Student: The target is a DNA-binding XRE family transcriptional regulator from Bacillaceae: MIKMELTNRELTRVLIAEQGKNLKEFAQHINISQTYLTQILNGNRHPSPTVANKIAKGLNQQIKDIFTIENFTNDNRLNKLQQGGVRIAERSN

The starting minibinder is: SEEEEKEIVDLLYLFAGEIAKNPEKFIEKEFADDPERGKRFIKRLRKEGLSAKEAVDLLAKESPDFAEMLKDFGVSLEEFKEILEEVAKNQ

In silico complex, binder last:
Amino acid sequence: MIKMELTNRELTRVLIAEQGKNLKEFAQHINISQTYLTQILNGNRHPSPTVANKIAKGLNQQIKDIFTIENFTNDNRLNKLQQGGVRIAERSN
Amino acid sequence: SEEEEKEIVDLLYLFAGEIAKNPEKFIEKEFADDPERGKRFIKRLRKEGLSAKEAVDLLAKESPDFAEMLKDFGVSLEEFKEILEEVAKNQ
Repeated sequence: MIKMELTNRELTRVLIAEQGKNLKEFAQHINISQTYLTQILNGNRHPSPTVANKIAKGLNQQIKDIFTIENFTNDNRLNKLQQGGVRIAERSN
Repeated sequence: SEEEEKEIVDLLYLFAGEIAKNPEKFIEKEFADDPERGKRFIKRLRKEGLSAKEAVDLLAKESPDFAEMLKDFGVSLEEFKEILEEVAKNQ
């Protein structure tokens, strides 16, 4: 099972504050409970992919800028999947 | 950018891999903030014998957050299911 862990908890708290929001307000903004957000910010719970996306989007960041992805396979397997993956989505950015 | 697109594709393959490997565990985590809903979802998967692709269809319908994530990544539900199928072959 992959685990998504905040790369830098203190920076994440600073980014929330820069939005002009406390934790309660930010949790409401991204539609998760304050308790769940606090557990993630303290490192006591690893979010699902969709919750990780909600946090990153709420901070105007990419998931990989905010979270480190850890799995039971080493980084070499992750790199092999990337090299063997097929690009399916084309995006207008 | 091309680097950002690669990162998104990598994430999609990782997420699809988790669903293919253990869809119930993925759903449990998806609904961690609403565990009773997650339990009902899992009971339905078991009762109906849903495939991983069918589970993803139901997940996109029942989890606005999951549907929004796919939209944010610029991938259609059908494209995501193709990734899921590809990853399942390689497990």

Tutor: All structures and binding effects discussed here are computed, not measured.

Student: In the binder, Glu30 hydrogen-bonds to target Thr50, and Phe73 touches target Ile63. What is the expected outcome of Glu30Gln with Phe73Tyr?

Tutor: Probably much weaker binding. The variant has no reliable placement on the target. Losing a charged hydrogen-bond acceptor or bringing a hydroxyl near Ile63 could be responsible, but the pair can't be separated.

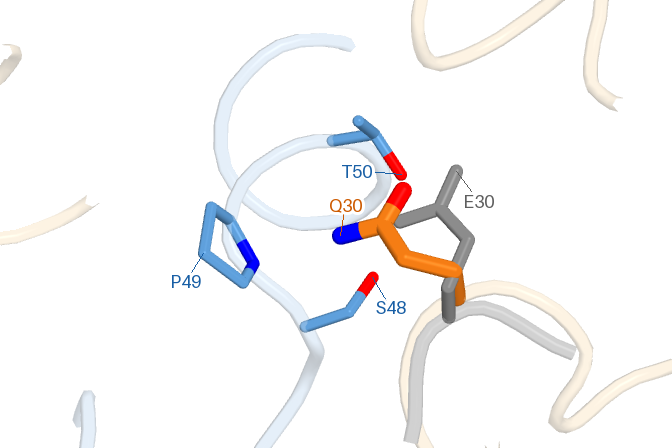
Glu30Gln, overlaid on the earlier pose, near target Ser48, Pro49 and Thr50, with the old side chain gray, the new orange and target residues blue. Only one of the repeated predictions is pictured each time, with dashes for its possible hydrogen bonds; the text follows the consensus of the predictions, so the two can differ.

Student: Binder Ala32, in a loop, rests against target Tyr36. How would you classify Ala32Lys?

Tutor: Strongly detrimental, by prediction. The lysine still meets Tyr36, but it also approaches target Arg45, and the binder shifts. Repulsion between the positive charges is a likely cause.

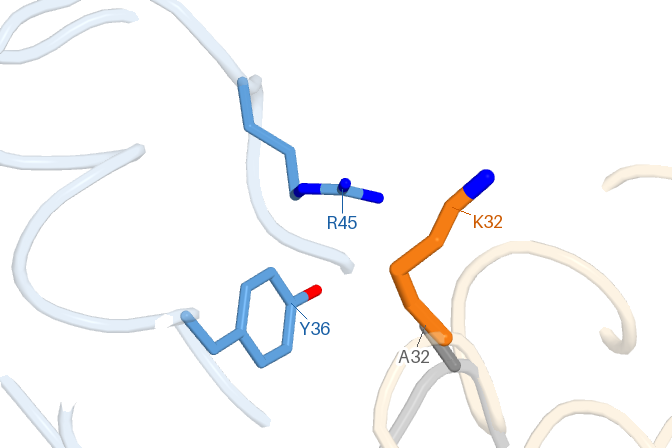
Ala32Lys with target Tyr36 and Arg45.

Student: Next door, binder Asp33 touches target Tyr36 and hydrogen-bonds to both the backbone and side chain of target Ser33. What does Asp33Arg do to engagement?

Tutor: It probably weakens it greatly, and no dependable pose emerges. A short carboxylate can accept both hydrogen bonds, which a long, positive arginine presumably cannot reproduce.

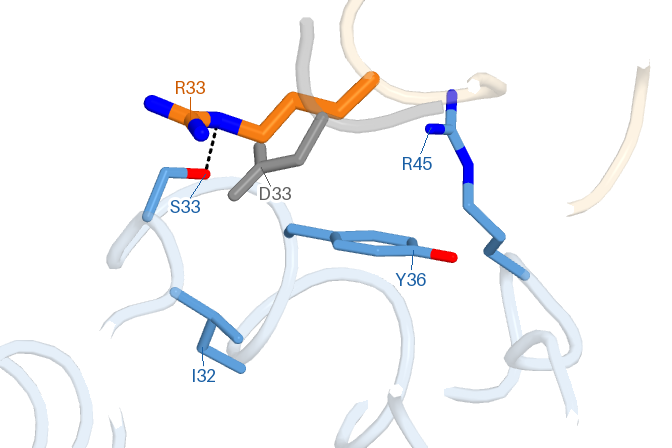
Asp33Arg with target Ile32, Ser33, Tyr36 and Arg45.

Student: Binder Glu18 touches target Met1 and Ile2, hydrogen-bonding to the Ile2 backbone, while binder Ile83 meets target Ile88. Does Glu18Tyr with Ile83Trp gain or lose affinity?

Tutor: It loses predicted affinity. Tyr18 keeps only Met1, and Trp83 finds no lasting partner as the binder moves. The lost backbone bond may matter, though either substitution could be at fault.

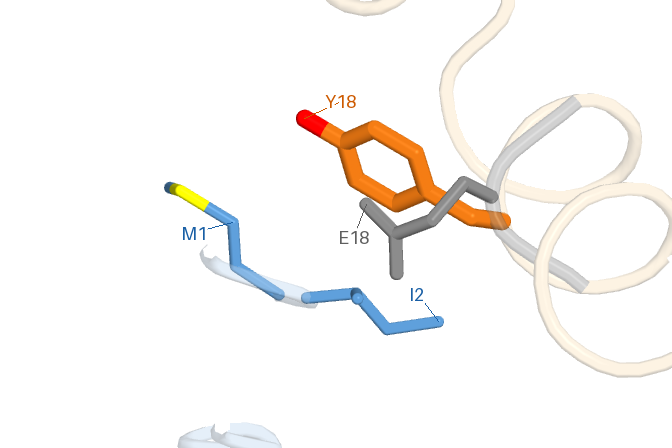
Glu18Tyr with target Met1 and Ile2.

Student: In the binder's first helix, Glu7 lies against target Lys64, and Ile8 has no consistent contact. What is your estimate for Glu7Tyr with Ile8Asp?

Tutor: It likely improves binding, and this becomes the running best. Tyr7 stays against Lys64, while Asp8 has no steady partner. The pose shifts, bringing binder Glu4 to Lys64 and binder Leu14 to target Leu81. An aromatic ring may suit the lysine's hydrocarbon stem, but neither substitution can be credited alone.

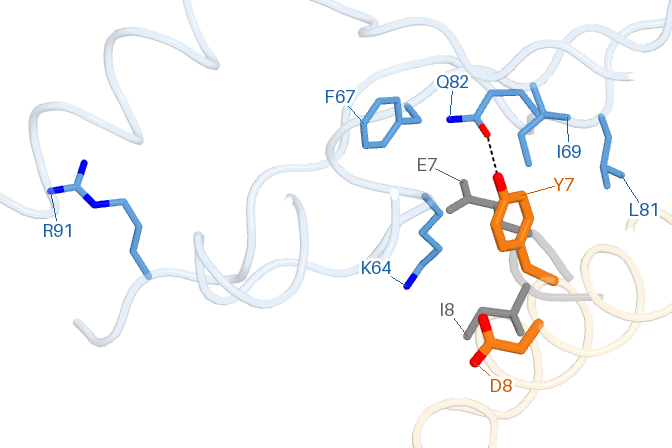
Glu7Tyr and Ile8Asp with nearby target residues, including Lys64, Phe67, Ile69 and Leu81.

Student: Binder Lys25, in the second helix, touches target Met1. Does Lys25Val help or harm?

Tutor: Neither, really, in the prediction, so Lys25 stays. The shorter valine loses Met1, suggesting that this contact contributes little.

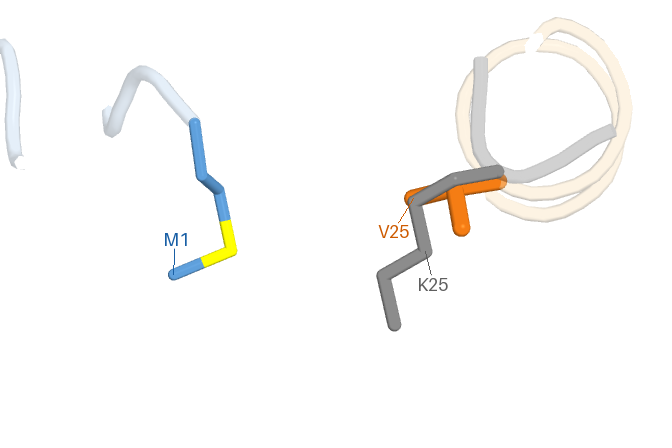
Lys25Val with target Met1.

Student: Binder Phe26 sits against target Pro49. What should we expect from Phe26Tyr?

Tutor: Probably improved binding, and it joins the running best. Tyr26 keeps the ring against Pro49, a common pairing, and binder Asp33 fits closer against target Ser33. The hydroxyl makes no identified hydrogen bond to the target, so the contacts don't fully explain the gain.

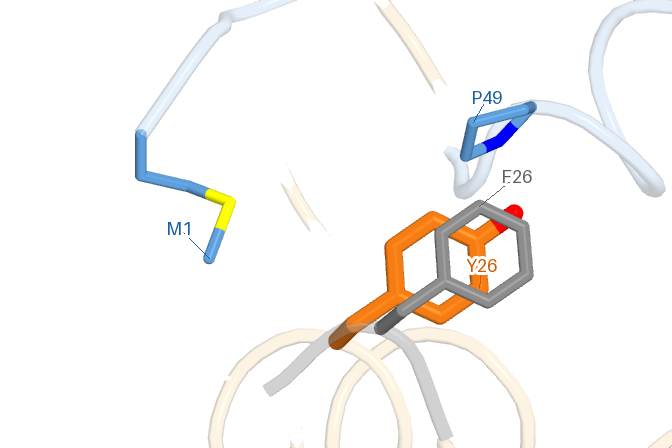
Phe26Tyr with target Met1 and Pro49.

Student: Back in the first helix, binder Val9 has no steady partner, and Tyr13 touches target Leu81. Is Val9Glu with Tyr13Leu enhancing, neutral or detrimental?

Tutor: Neutral, as modelled, so neither is kept. Glu9 reaches target Ile88 and Leu13 loses contact, while binder Tyr7 and Leu11 pick up Leu81. These exchanges may simply cancel.

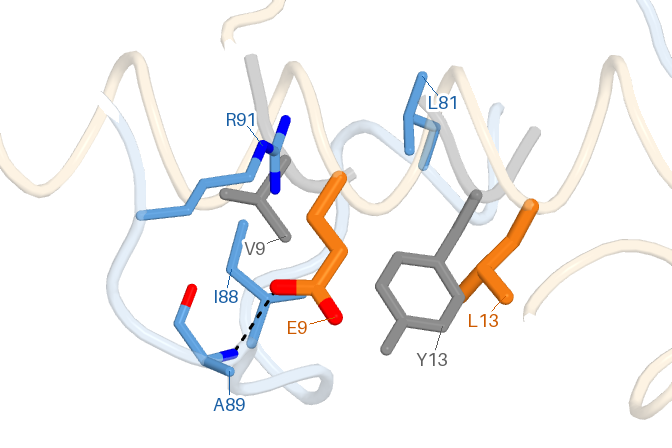
Val9Glu and Tyr13Leu with target Leu81, Ile88, Ala89 and Arg91.

Student: And what happens to engagement with Tyr13Leu alone, replacing that ring beside target Leu81?

Tutor: Probably no real change, and Tyr13 stays. In a shifted pose, Leu13 touches target Leu78 and Leu81, and binder Asp10 hydrogen-bonds to target Gln82. Since leucine does about as well with or without contacts, this position seems tolerant.

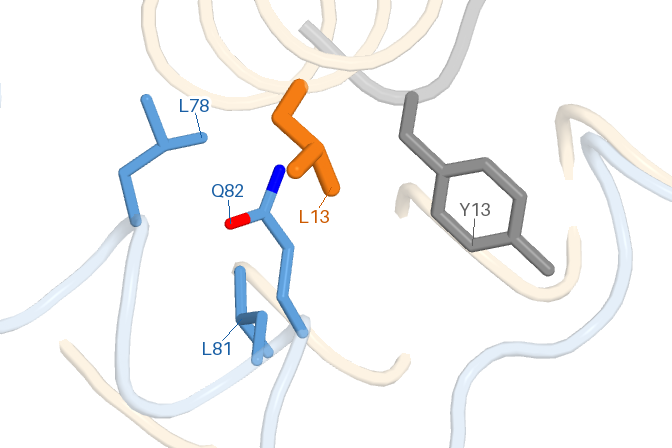
Tyr13Leu with target Leu78, Leu81 and Gln82.

Student: Binder Tyr7 leans on target Lys64, and Tyr26 on target Pro49. Does reverting both, with Tyr7Glu and Tyr26Phe, gain or lose affinity?

Tutor: It is predicted to lose affinity, so both tyrosines remain. Phe26 still meets Pro49, and Glu7 even forms a salt bridge with Lys64, which evidently doesn't compensate. Undoing the gain at position 26 could account for the loss, so Tyr7's own worth remains uncertain.

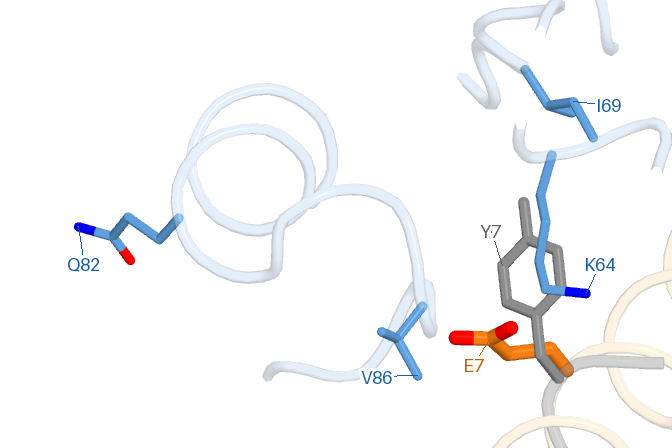
Tyr7Glu with target Lys64, Ile69, Gln82 and Val86.

Student: Binder Lys29 touches target Ser48, and Phe73, in the fifth helix, touches target Ile63. How do you estimate Lys29Ser with Phe73Leu?

Tutor: It likely improves binding, and both enter the running best. Ser29 only grazes target Met1, Tyr36 and Ser48, and Leu73 just brushes Ile63. The binder resettles, with its Tyr26 now reaching Met1. Smaller side chains may allow a better fit, though their separate effects are unknown.

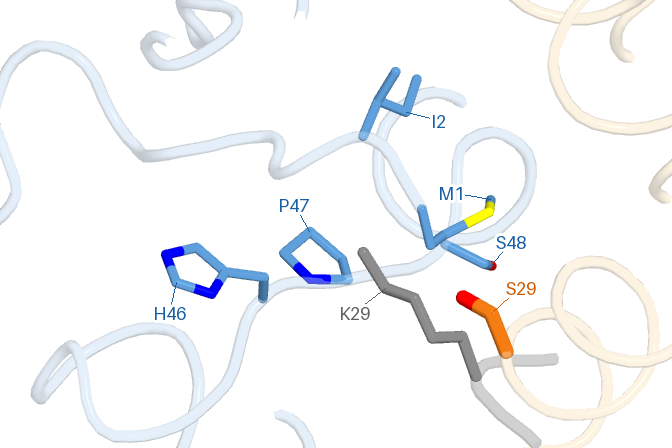
Lys29Ser with target Met1, Ile2, His46, Pro47 and Ser48.

Student: Binder Phe15 nestles against target Ile2, Met4 and Pro49. Binder Asp72 hydrogen-bonds to target Asn53 and forms a salt bridge with target Lys57. Does Phe15Ser with Asp72Glu help or harm?

Tutor: It harms predicted binding badly. Glu72 preserves the aspartate's interactions, but Ser15 scarcely reaches Pro49, and binder Tyr26 loses target Met1 as the pose shifts. Uncovering the hydrophobic patch under Phe15 is the likelier cause, although this step doesn't isolate it.

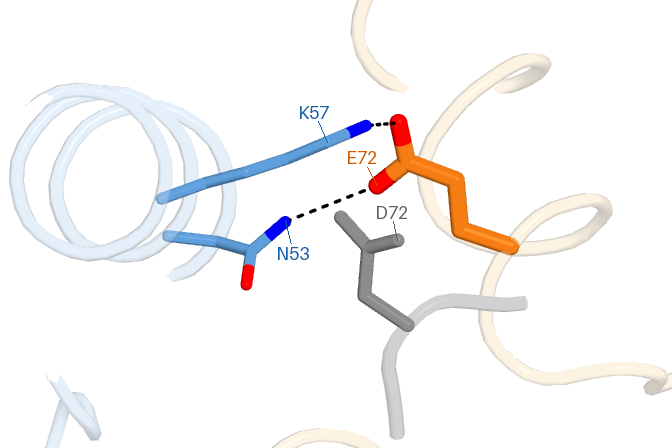
Asp72Glu with target Asn53 and Lys57.

Student: Binder Glu4, at the start of the first helix, touches target Lys64. What is the expected outcome of Glu4Asp?

Tutor: Probably unchanged binding, so Glu4 stays. The pose moves and Asp4 adds a salt bridge with Lys64. Such pairs often yield little when water competes for both charges, which may apply here.

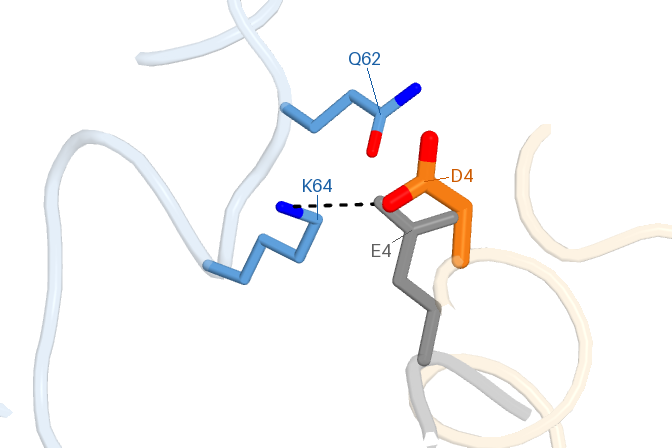
Glu4Asp with target Gln62 and Lys64.

Student: Binder Met69, in the fifth helix, lies against target Pro49 and Asn53. How would you classify Met69Phe together with Glu4Arg, beside target Lys64?

Tutor: Severely detrimental, according to the prediction. Arg4 touches target Gln62 and Lys64, and Phe69 adds target Thr50 to the methionine's contacts. The binder shifts, and its Tyr26 leaves target Met1. A positive charge near Lys64 could hurt, as could a rigid ring replacing flexible methionine.

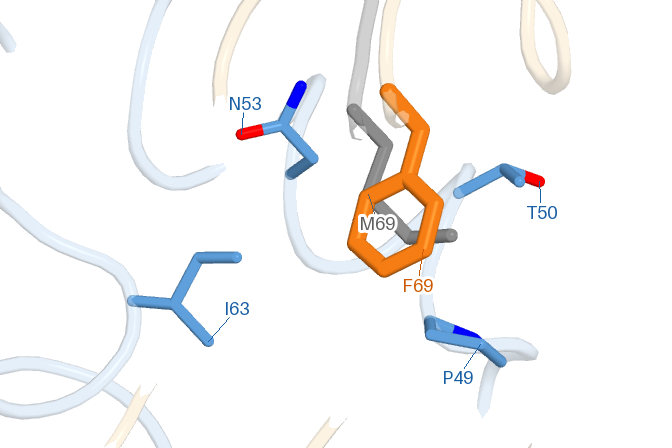
Met69Phe with target Pro49, Thr50, Asn53 and Ile63.

Student: Binder Leu14 touches target Ile69. What follows for engagement from Leu14Tyr with Met69Thr, beside target Pro49 and Asn53?

Tutor: Probably far weaker engagement. Tyr14 spreads across target Ile2, Met4, Pro49, Ile69 and Phe72, but binder Phe15 loses Ile2 and Met4, and binder Glu18 loses target Met1. The tyrosine seems to displace its neighbors. Binder Thr69 also trades Pro49 for target Thr50, so the blame may be shared.

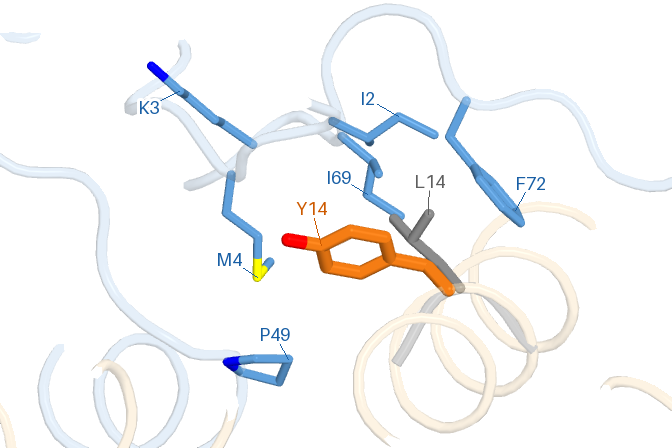
Leu14Tyr, with the old binder overlaid on the new pose, near target Ile2, Met4, Pro49, Ile69 and Phe72.

Student: Binder Leu11 meets target Ile63, and Asp33 still holds target Ser33 and Tyr36. Does Leu11Met with Asp33Ser gain or lose affinity?

Tutor: It loses a great deal of predicted affinity. Met11 keeps Ile63 and adds target Ile69 in a shifted pose, but the binder's new Ser33 has no stable contact. Together with the arginine result, this suggests that the aspartate's hydrogen bonds matter, though Met11 isn't cleared.

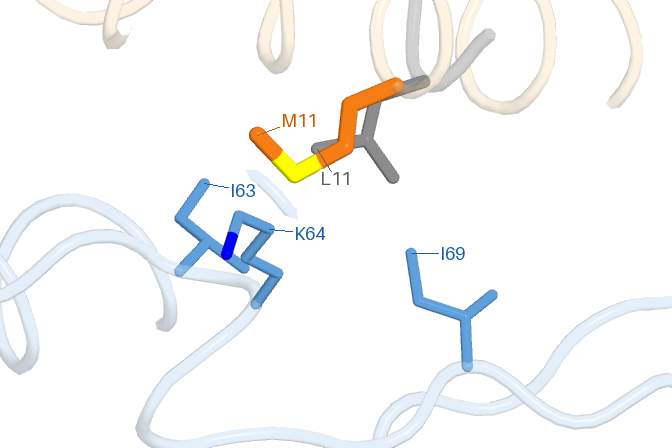
Leu11Met with target Ile63, Lys64 and Ile69.

Student: Binder Lys21, in the first helix, has no consistent partner. What is your estimate for Lys21Phe with Met69Phe, again beside target Pro49 and Asn53?

Tutor: It likely impairs binding sharply. Phe21 only skims target Arg77 and Leu78, while Phe69 again adds target Thr50 and the pose shifts. Every variant replacing Met69 fares much worse, hinting that its long, flexible chain fits best, but each carries another substitution.

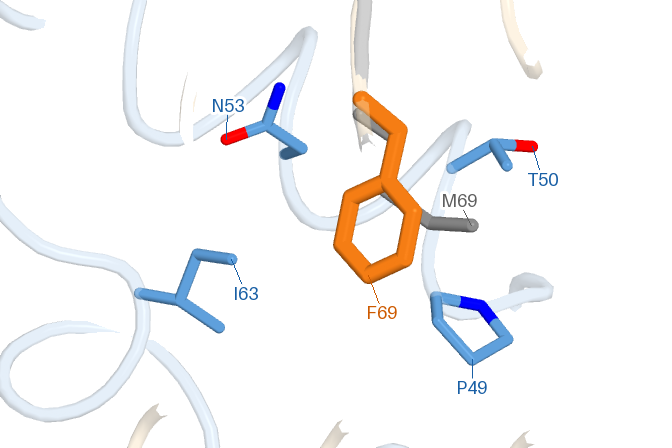
Met69Phe with target Pro49, Thr50, Asn53 and Ile63.

Student: Which design is best overall?

Tutor: The one carrying Glu7Tyr, Ile8Asp, Phe26Tyr, Lys29Ser and Phe73Leu. It has a confidently modelled interface and is predicted to bind far better than the start: SEEEEKYDVDLLYLFAGEIAKNPEKYIESEFADDPERGKRFIKRLRKEGLSAKEAVDLLAKESPDFAEMLKDLGVSLEEFKEILEEVAKNQ

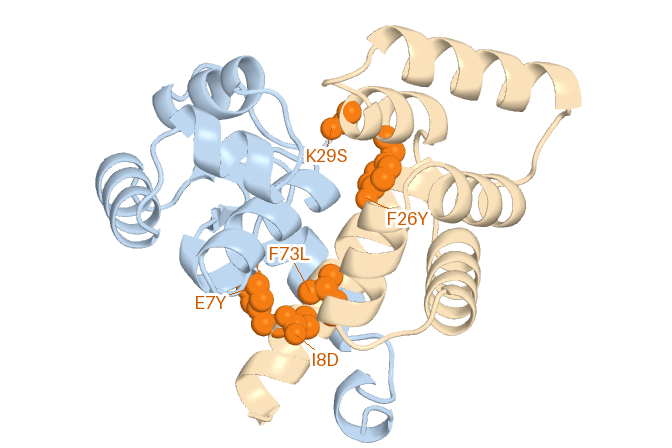
The final complex, with the target pale blue, the binder pale orange and side chains that differ from the start as orange spheres.

Student: What does this target want from a binder?

Tutor: The predictions favor a hydrophobic center around target Pro49, covered by the binder's aromatic Phe15 and Tyr26 and flexible Met69. Binder Leu11 and Leu14 extend it to target Ile63 and Ile69. Tyrosine at 26 is the one gain traced to a single substitution. Tyr7 with Asp8, and the smaller Ser29 with Leu73, are favored as pairs.

Around that center, the favored designs keep acidic side chains. Binder Asp33 hydrogen-bonds to target Ser33, Glu18 to the target's Ile2 backbone, and Glu30 to target Thr50. Binder Asp65 pairs with target Lys54, and Glu68 and Asp72 with target Lys57, though these bridges aren't tested individually. Binder positions 13 and 25 appear more forgiving.

The predictions argue most clearly against positive residues at binder positions 32 and 33. Less directly, they discourage shrinking Phe15, enlarging Leu14 or replacing Met69. They also give little reward for extra contacts or salt bridges as such, especially where existing contacts are displaced.